Mutational analysis of a nanobody designed against a universal stress protein

The target is a universal stress protein family protein from Actinomycetes.

Target sequence: MSVLVAYSNTTEGRAALQHGIRLAELEDIPVVAFDFDTPTTRDDRGIDPPHREGDDAGTVRWIGRRKDDPDAADELLDTSEEIGATTIVVGIRRRSAVGKLLLGSNAQRILLGADVPVLAVKADTHDH

Starting nanobody sequence, numbered sequentially along the chain: EVQLVESGGGLVQAGGSLRLSCAASGFTVSKWNMDWYRQAPGKQRVVVASIFPSGIILYSNSVKGRFTISRDNAKNTVYLQMNSLKPEDTAVYYCAAKERVGRDPNALRYWGQGTQVTVSS

All structures and effects described here come from computation rather than from experiment.

The first mutant combines p.Ser54Tyr in CDR2 with p.Arg103Tyr in CDR3. Binder Ser54 hydrogen bonds to target Glu82 through both backbone and side chain, while binder Arg103 rests against target Glu81 and forms a salt bridge with target Asp115. Predicted binding after these mutations is much weaker, and the starting design remains the parent sequence. No reliable binding pose emerges. Either tyrosine could disrupt polar contacts with this acidic surface, but their effects cannot be separated here.

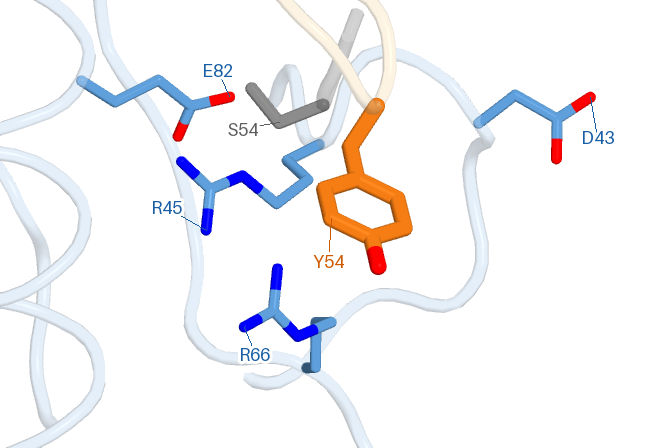
The p.Ser54Tyr site with target Asp43, Arg45, Arg66 and Glu82, showing the old side chain in gray, the new one in orange and target residues in blue. Here and below, any dashes link polar atoms that lie close in one sampled model; the text follows the consensus of the predictions, so the two can differ.

The mutation p.Ile57Asp replaces a CDR2 residue that only grazes target Arg61. The modelled interaction gains strength over the parent sequence, and the mutation is carried forward. Asp57 forms a salt bridge with target Arg61, although binder Lys64 loses its hydrogen bond to the backbone of target Gly58. Pairing opposite charges probably outweighs that loss.

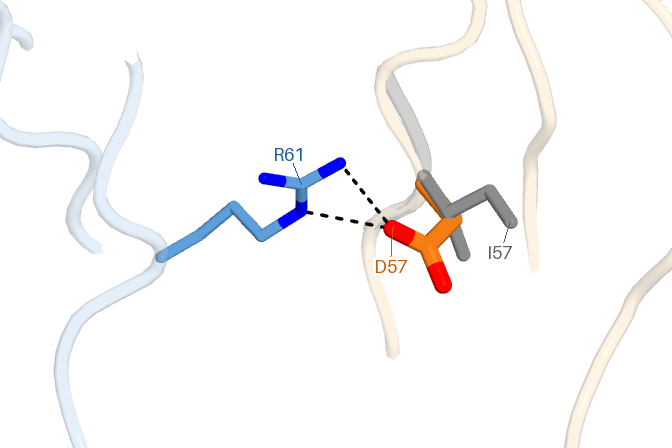
The p.Ile57Asp site beside target Arg61.

Next, p.Asp57Glu lengthens the acidic side chain that pairs with target Arg61. Against the target, this mutant is predicted to perform far worse than the parent sequence, so Asp57 stays. Glu57 makes a backbone hydrogen bond to target Arg61 but no salt bridge, while binder Leu58 gains contact with target Val32. Charge alone appears insufficient, as the extra methylene may carry the carboxylate out of position.

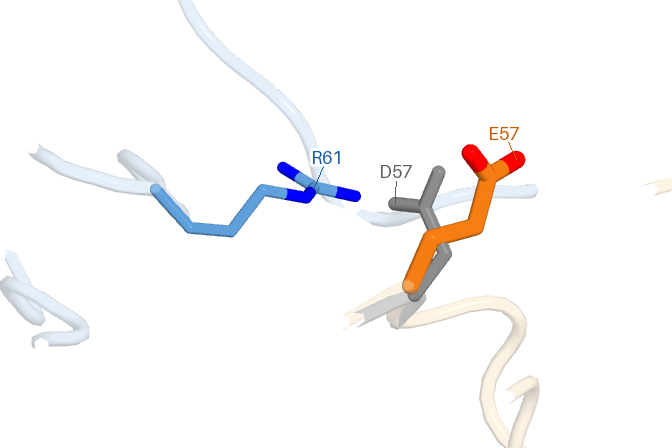
The p.Asp57Glu site beside target Arg61.

A double mutant introduces p.Phe52Trp and p.Arg100Tyr. In the parent sequence, Phe52 lies against target Glu82 and Ile83. Binder Arg100 hydrogen bonds to the backbone of target Asp78, forms a salt bridge with target Glu81 and leans on target Glu82. The mutant loses a great deal of predicted affinity and is discarded. It cannot be placed on the target with confidence. The larger indole may crowd the helix, or the loss of a positive charge beside the glutamates may be responsible.

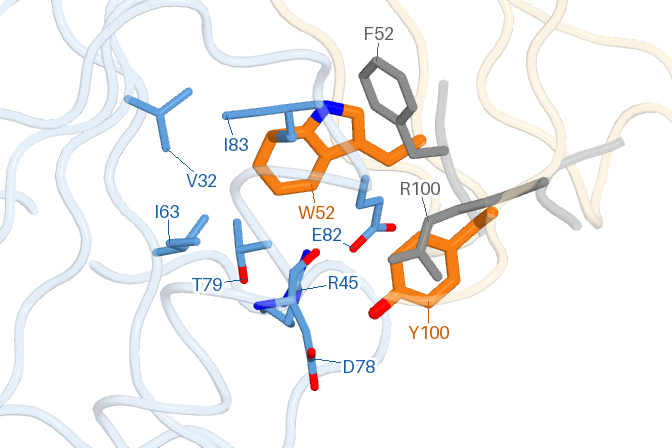
The p.Phe52Trp and p.Arg100Tyr sites with target Val32, Arg45, Ile63, Asp78, Thr79, Glu82 and Ile83.

With p.Asp57Leu, the aspartate bridging to target Arg61 gives way to a nonpolar residue of similar shape. In terms of predicted binding, this is a large step backward, and the parent sequence is kept. The model yields no dependable pose. Leucine cannot pair with the arginine's charge, though this does not explain why a pose was attainable with the original isoleucine.

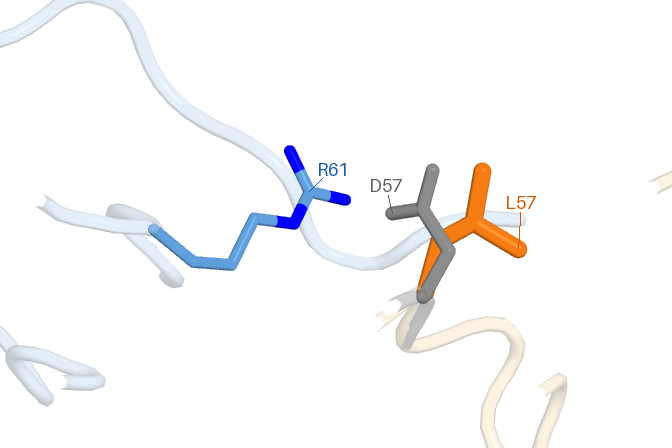
The p.Asp57Leu site beside target Arg61.

The mutation p.Pro53Lys alters a CDR2 proline that sits against target Glu82. Computed binding after the change is weaker, and proline is retained. Lys53 makes only marginal contact with that glutamate despite its complementary charge. Binder Arg100 loses its salt bridge to target Glu81 and its packing against target Glu82, which binder Val101 now touches. The rigid proline probably helps hold the loop in a suitable shape.

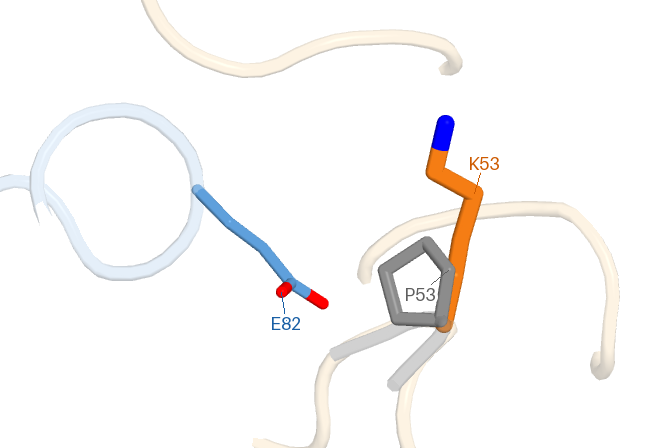
The p.Pro53Lys site beside target Glu82.

In CDR3, p.Val101Ser replaces a valine that has no consistent contact with the target. The predicted interaction gains greatly in strength, and this mutant becomes the parent sequence. Ser101 itself only brushes target Glu81. However, binder Arg103 now hydrogen bonds to the backbone and side chain of target Ser80, and binder Leu58 gains packing against target Val32. The benefit seems indirect: removing a branched hydrophobic side chain may let the loop settle more favorably.

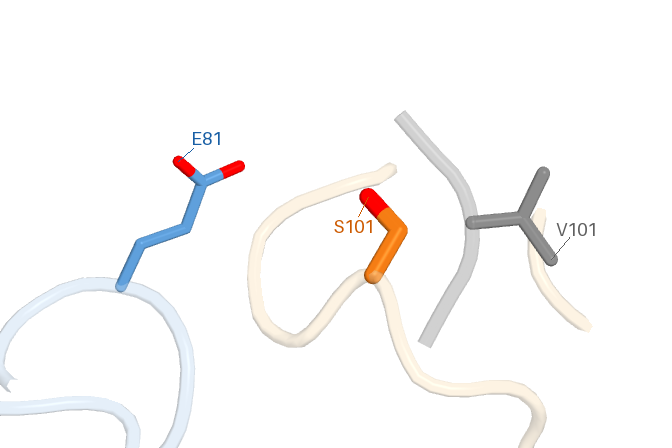
The p.Val101Ser site beside target Glu81, with the old binder superimposed on the new pose.

The mutation p.Asp57Ile restores the starting residue where aspartate now makes both a salt bridge and a backbone hydrogen bond with target Arg61. This mutant is computed to perform far worse than the parent sequence and is set aside. The backbone bond survives, but the salt bridge disappears, as do the bonds from binder Arg103 to target Ser80 and the packing of binder Lys64 against target Thr59. Taken with the glutamate and leucine mutants, this suggests that position 57 needs both negative charge and short reach.

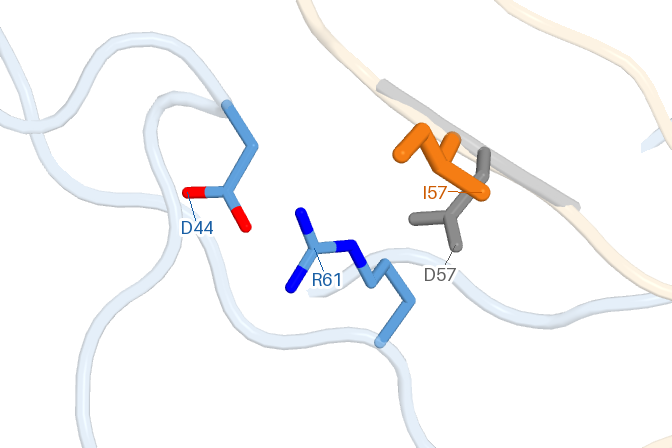
The p.Asp57Ile site with target Asp44 and Arg61.

The pair p.Phe52Tyr and p.Ile56Glu adds polarity to CDR2. Binder Phe52 contacts target Glu82 and Ile83, and binder Ile56 nestles among target Arg45, Ile63 and Ile83. The mutant is expected to lose much of its affinity, and neither mutation is kept. Its placement on the target is uncertain. Burying a hydroxyl or a carboxylate beside the target's isoleucines is plausibly costly, even with an arginine nearby, but neither change is tested alone.

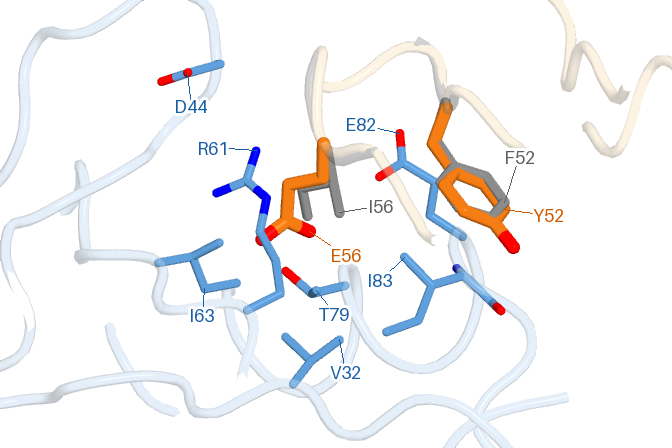
The p.Ile56Glu and p.Phe52Tyr mutant superimposed on the earlier pose, with target Val32, Asp44, Arg61, Ile63, Thr79, Glu82 and Ile83.

The mutation p.Leu58Ile moves the branch point of a side chain that lies across target Pro30, Val32 and Arg61. For predicted binding this is neither a clear gain nor a clear loss, and the parent sequence keeps leucine. Ile58 retains only the contact with target Pro30. A hydrophobic side chain against that proline may supply most of what this position contributes.

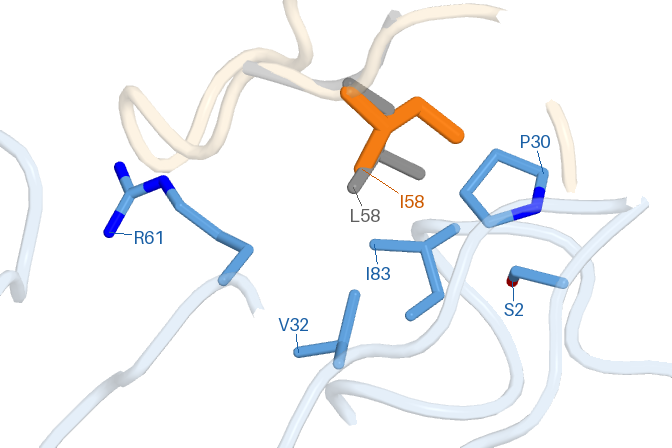
The p.Leu58Ile site with target Ser2, Pro30, Val32, Arg61 and Ile83.

At the same position, p.Leu58Gln puts an amide where leucine meets target Pro30, Val32 and Arg61. Binding after this mutation is predicted to be much weaker, and Leu58 stays. No convincing complex is obtained. Since isoleucine is tolerated, polarity is the likely problem: glutamine would shed water against a largely nonpolar patch with few hydrogen bonds in return.

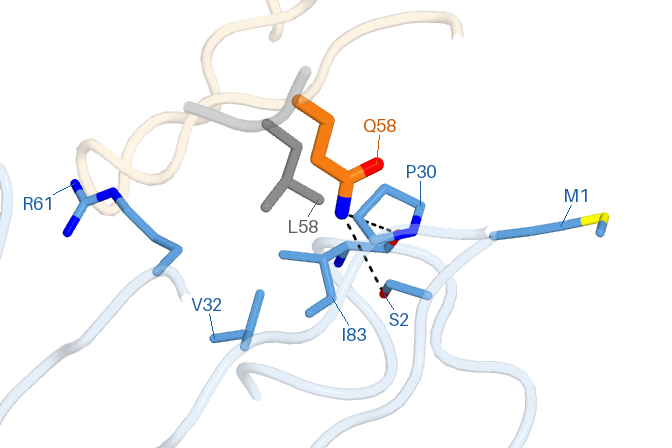
The p.Leu58Gln site with target Met1, Ser2, Pro30, Val32, Arg61 and Ile83.

The mutation p.Ser54Tyr now appears alone, replacing the serine that hydrogen bonds to target Glu82. The computed interaction loses a great deal of strength against the parent sequence, which is unchanged. Again there is no reliable pose, probably because the ring cannot fit where the small hydroxyl meets the glutamate. This mutation could therefore account for the first mutant's result, leaving the effect of p.Arg103Tyr unknown.

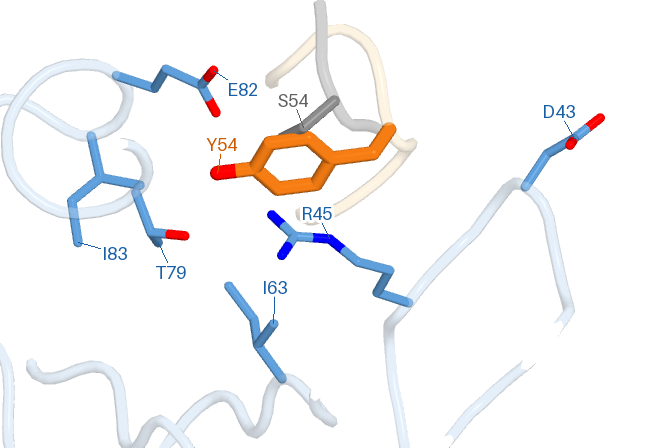
The p.Ser54Tyr site with target Asp43, Arg45, Ile63, Thr79, Glu82 and Ile83.

Another mutant joins p.Ile56Val with p.Tyr59Phe. Binder Ile56 touches target Arg45, Ile63 and Ile83, whereas binder Tyr59 scarcely reaches target Pro30. In the predictions it performs far worse than the parent sequence and is dropped. Val56 keeps only target Ile83, Phe59 remains marginal, and binder Leu58 loses contact with target Val32 and Arg61. The contacts point to the shorter side chain at position 56 leaving a gap, although a role for the missing tyrosine hydroxyl cannot be excluded.

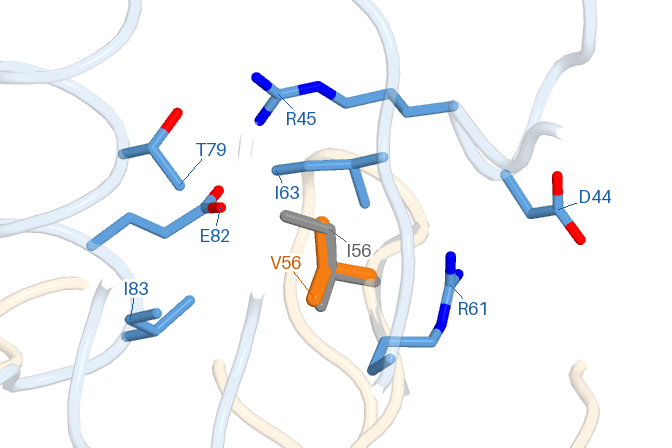
The p.Ile56Val site with target Asp44, Arg45, Arg61, Ile63, Thr79, Glu82 and Ile83.

The mutations p.Asn33Ser in CDR1 and p.Gly102Gln in CDR3 change residues that lightly touch target Glu82 and Glu81, respectively. The mutant gains predicted affinity, and both mutations enter the parent sequence. Ser33 stays peripheral, while Gln102 lies against target Ile83 and Gly84 at the end of the helix. Binder Lys64 loses its packing against target Thr59. The surface added by glutamine is a plausible source of the gain, but no mutant separates the two changes.

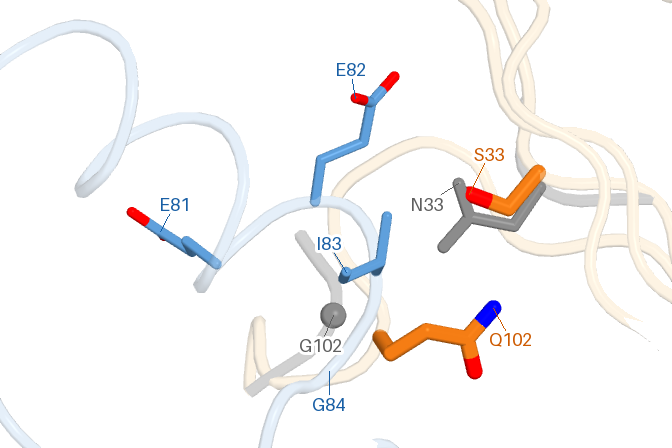
The p.Gly102Gln and p.Asn33Ser sites with target Glu81, Glu82, Ile83 and Gly84.

The next mutant carries p.Ser54His and p.Arg103Leu. Binder Ser54 bonds to target Glu82, and binder Arg103 engages target Ser80 by hydrogen bonding, target Glu81 by packing and target Asp115 by a salt bridge. In terms of modelled binding, the pair is a major step backward and is not adopted. The binding pose is unresolved. Leucine cannot reproduce the arginine's polar contacts, and histidine may be too bulky at position 54, so either could be at fault.

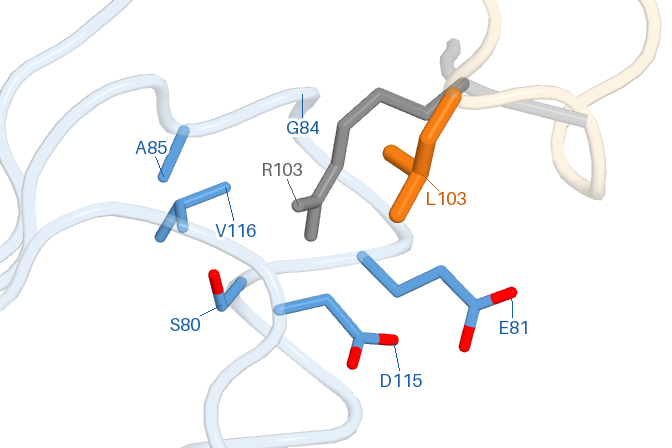
The p.Arg103Leu site with target Ser80, Glu81, Gly84, Ala85, Asp115 and Val116.

The mutation p.Ser101Gly removes a side chain that now rests on target Glu81. Predicted binding afterward is about the same, and the parent sequence keeps serine. Gly101 only skims target Glu81 and Glu82, while the backbone of binder Gln102 gains a hydrogen bond to the backbone of target Glu81. That bond may offset the lost packing, and the earlier gain at this position may owe more to removing valine than to adding a hydroxyl.

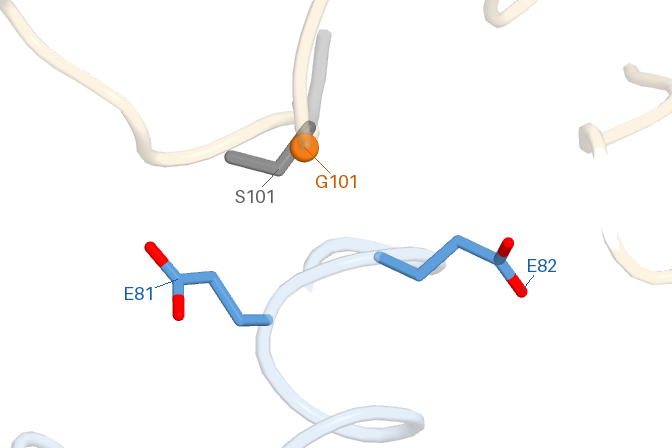
The p.Ser101Gly site with target Glu81 and Glu82.

In CDR2, p.Gly55Tyr adds a ring where glycine makes faint contact with target Asp43, Asp44 and Arg61. The modelled interaction loses strength against the parent sequence, so glycine stays. Despite its size, Tyr55 makes only slight contact with target Arg61. The contacts explain little here, though the loop may favor a backbone conformation that glycine adopts more easily.

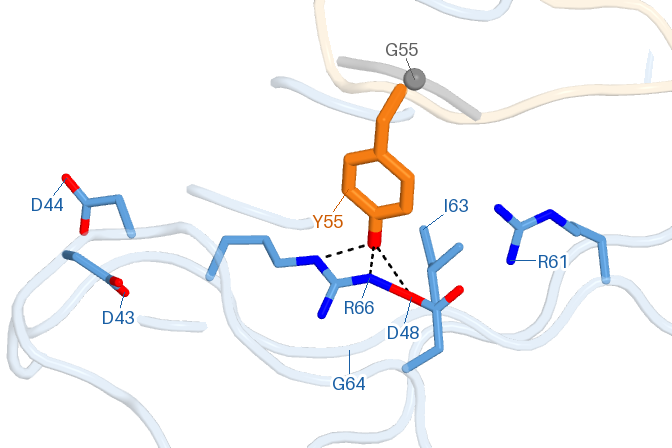
The p.Gly55Tyr site with target Asp43, Asp44, Asp48, Arg61, Ile63, Gly64 and Arg66.

With p.Ser54Asn, an amide replaces the hydroxyl that bonds to target Glu82. This mutant is predicted to perform far worse than the parent sequence and is rejected. It has no trustworthy pose. Asparagine can form hydrogen bonds and is only modestly larger, so the site appears to depend on the particular size and geometry of serine.

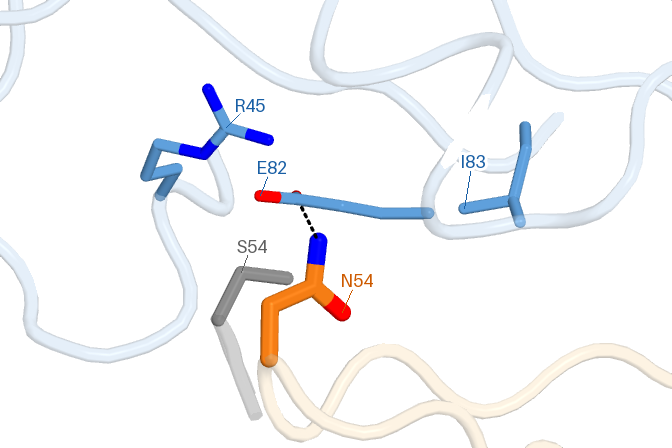
The p.Ser54Asn site with target Arg45, Glu82 and Ile83.

The best design of the series carries p.Asn33Ser, p.Ile57Asp, p.Val101Ser and p.Gly102Gln. Its predicted binding is far better than that of the starting design, and its interface is modelled with confidence.

Final sequence: EVQLVESGGGLVQAGGSLRLSCAASGFTVSKWSMDWYRQAPGKQRVVVASIFPSGIDLYSNSVKGRFTISRDNAKNTVYLQMNSLKPEDTAVYYCAAKERSQRDPNALRYWGQGTQVTVSS

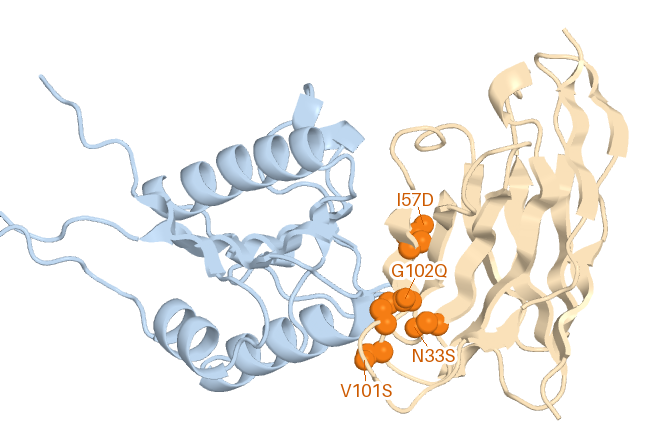
The whole final complex, with the target in pale blue, the binder in pale orange and the side chains that differ from the start as orange spheres.

Overall, the predictions favor a binder whose CDR2 and CDR3 close around the end of the target helix, from Ser80 to Ile83. In CDR2 they favor serine at position 54 to hydrogen bond with target Glu82, and a short acidic aspartate at 57 to pair with target Arg61. Hydrophobic packing surrounds these contacts, with phenylalanine at 52 against target Glu82 and Ile83, isoleucine at 56 against target Arg45, Ile63 and Ile83, and leucine or isoleucine at 58 against target Pro30. Binder Pro53 and Gly55 are preferred to the replacements tried. The framework residues Asn61 and Lys64 hydrogen bond to target Asp28 and the backbone of target Thr59, respectively, although their importance is untested.

In CDR3, the favored arrangement has a small residue at 101, glutamine at 102 against target Ile83 and Gly84, and arginine at 103 reaching target Ser80 and Asp115. The evidence for binder positions 52, 56, 102 and 103 is less direct, because each changes only alongside another mutation. The predictions argue against enlarging Ser54, adding bulk at 55, lengthening or neutralizing Asp57, making the hydrophobic CDR2 contacts polar, and placing valine at 101.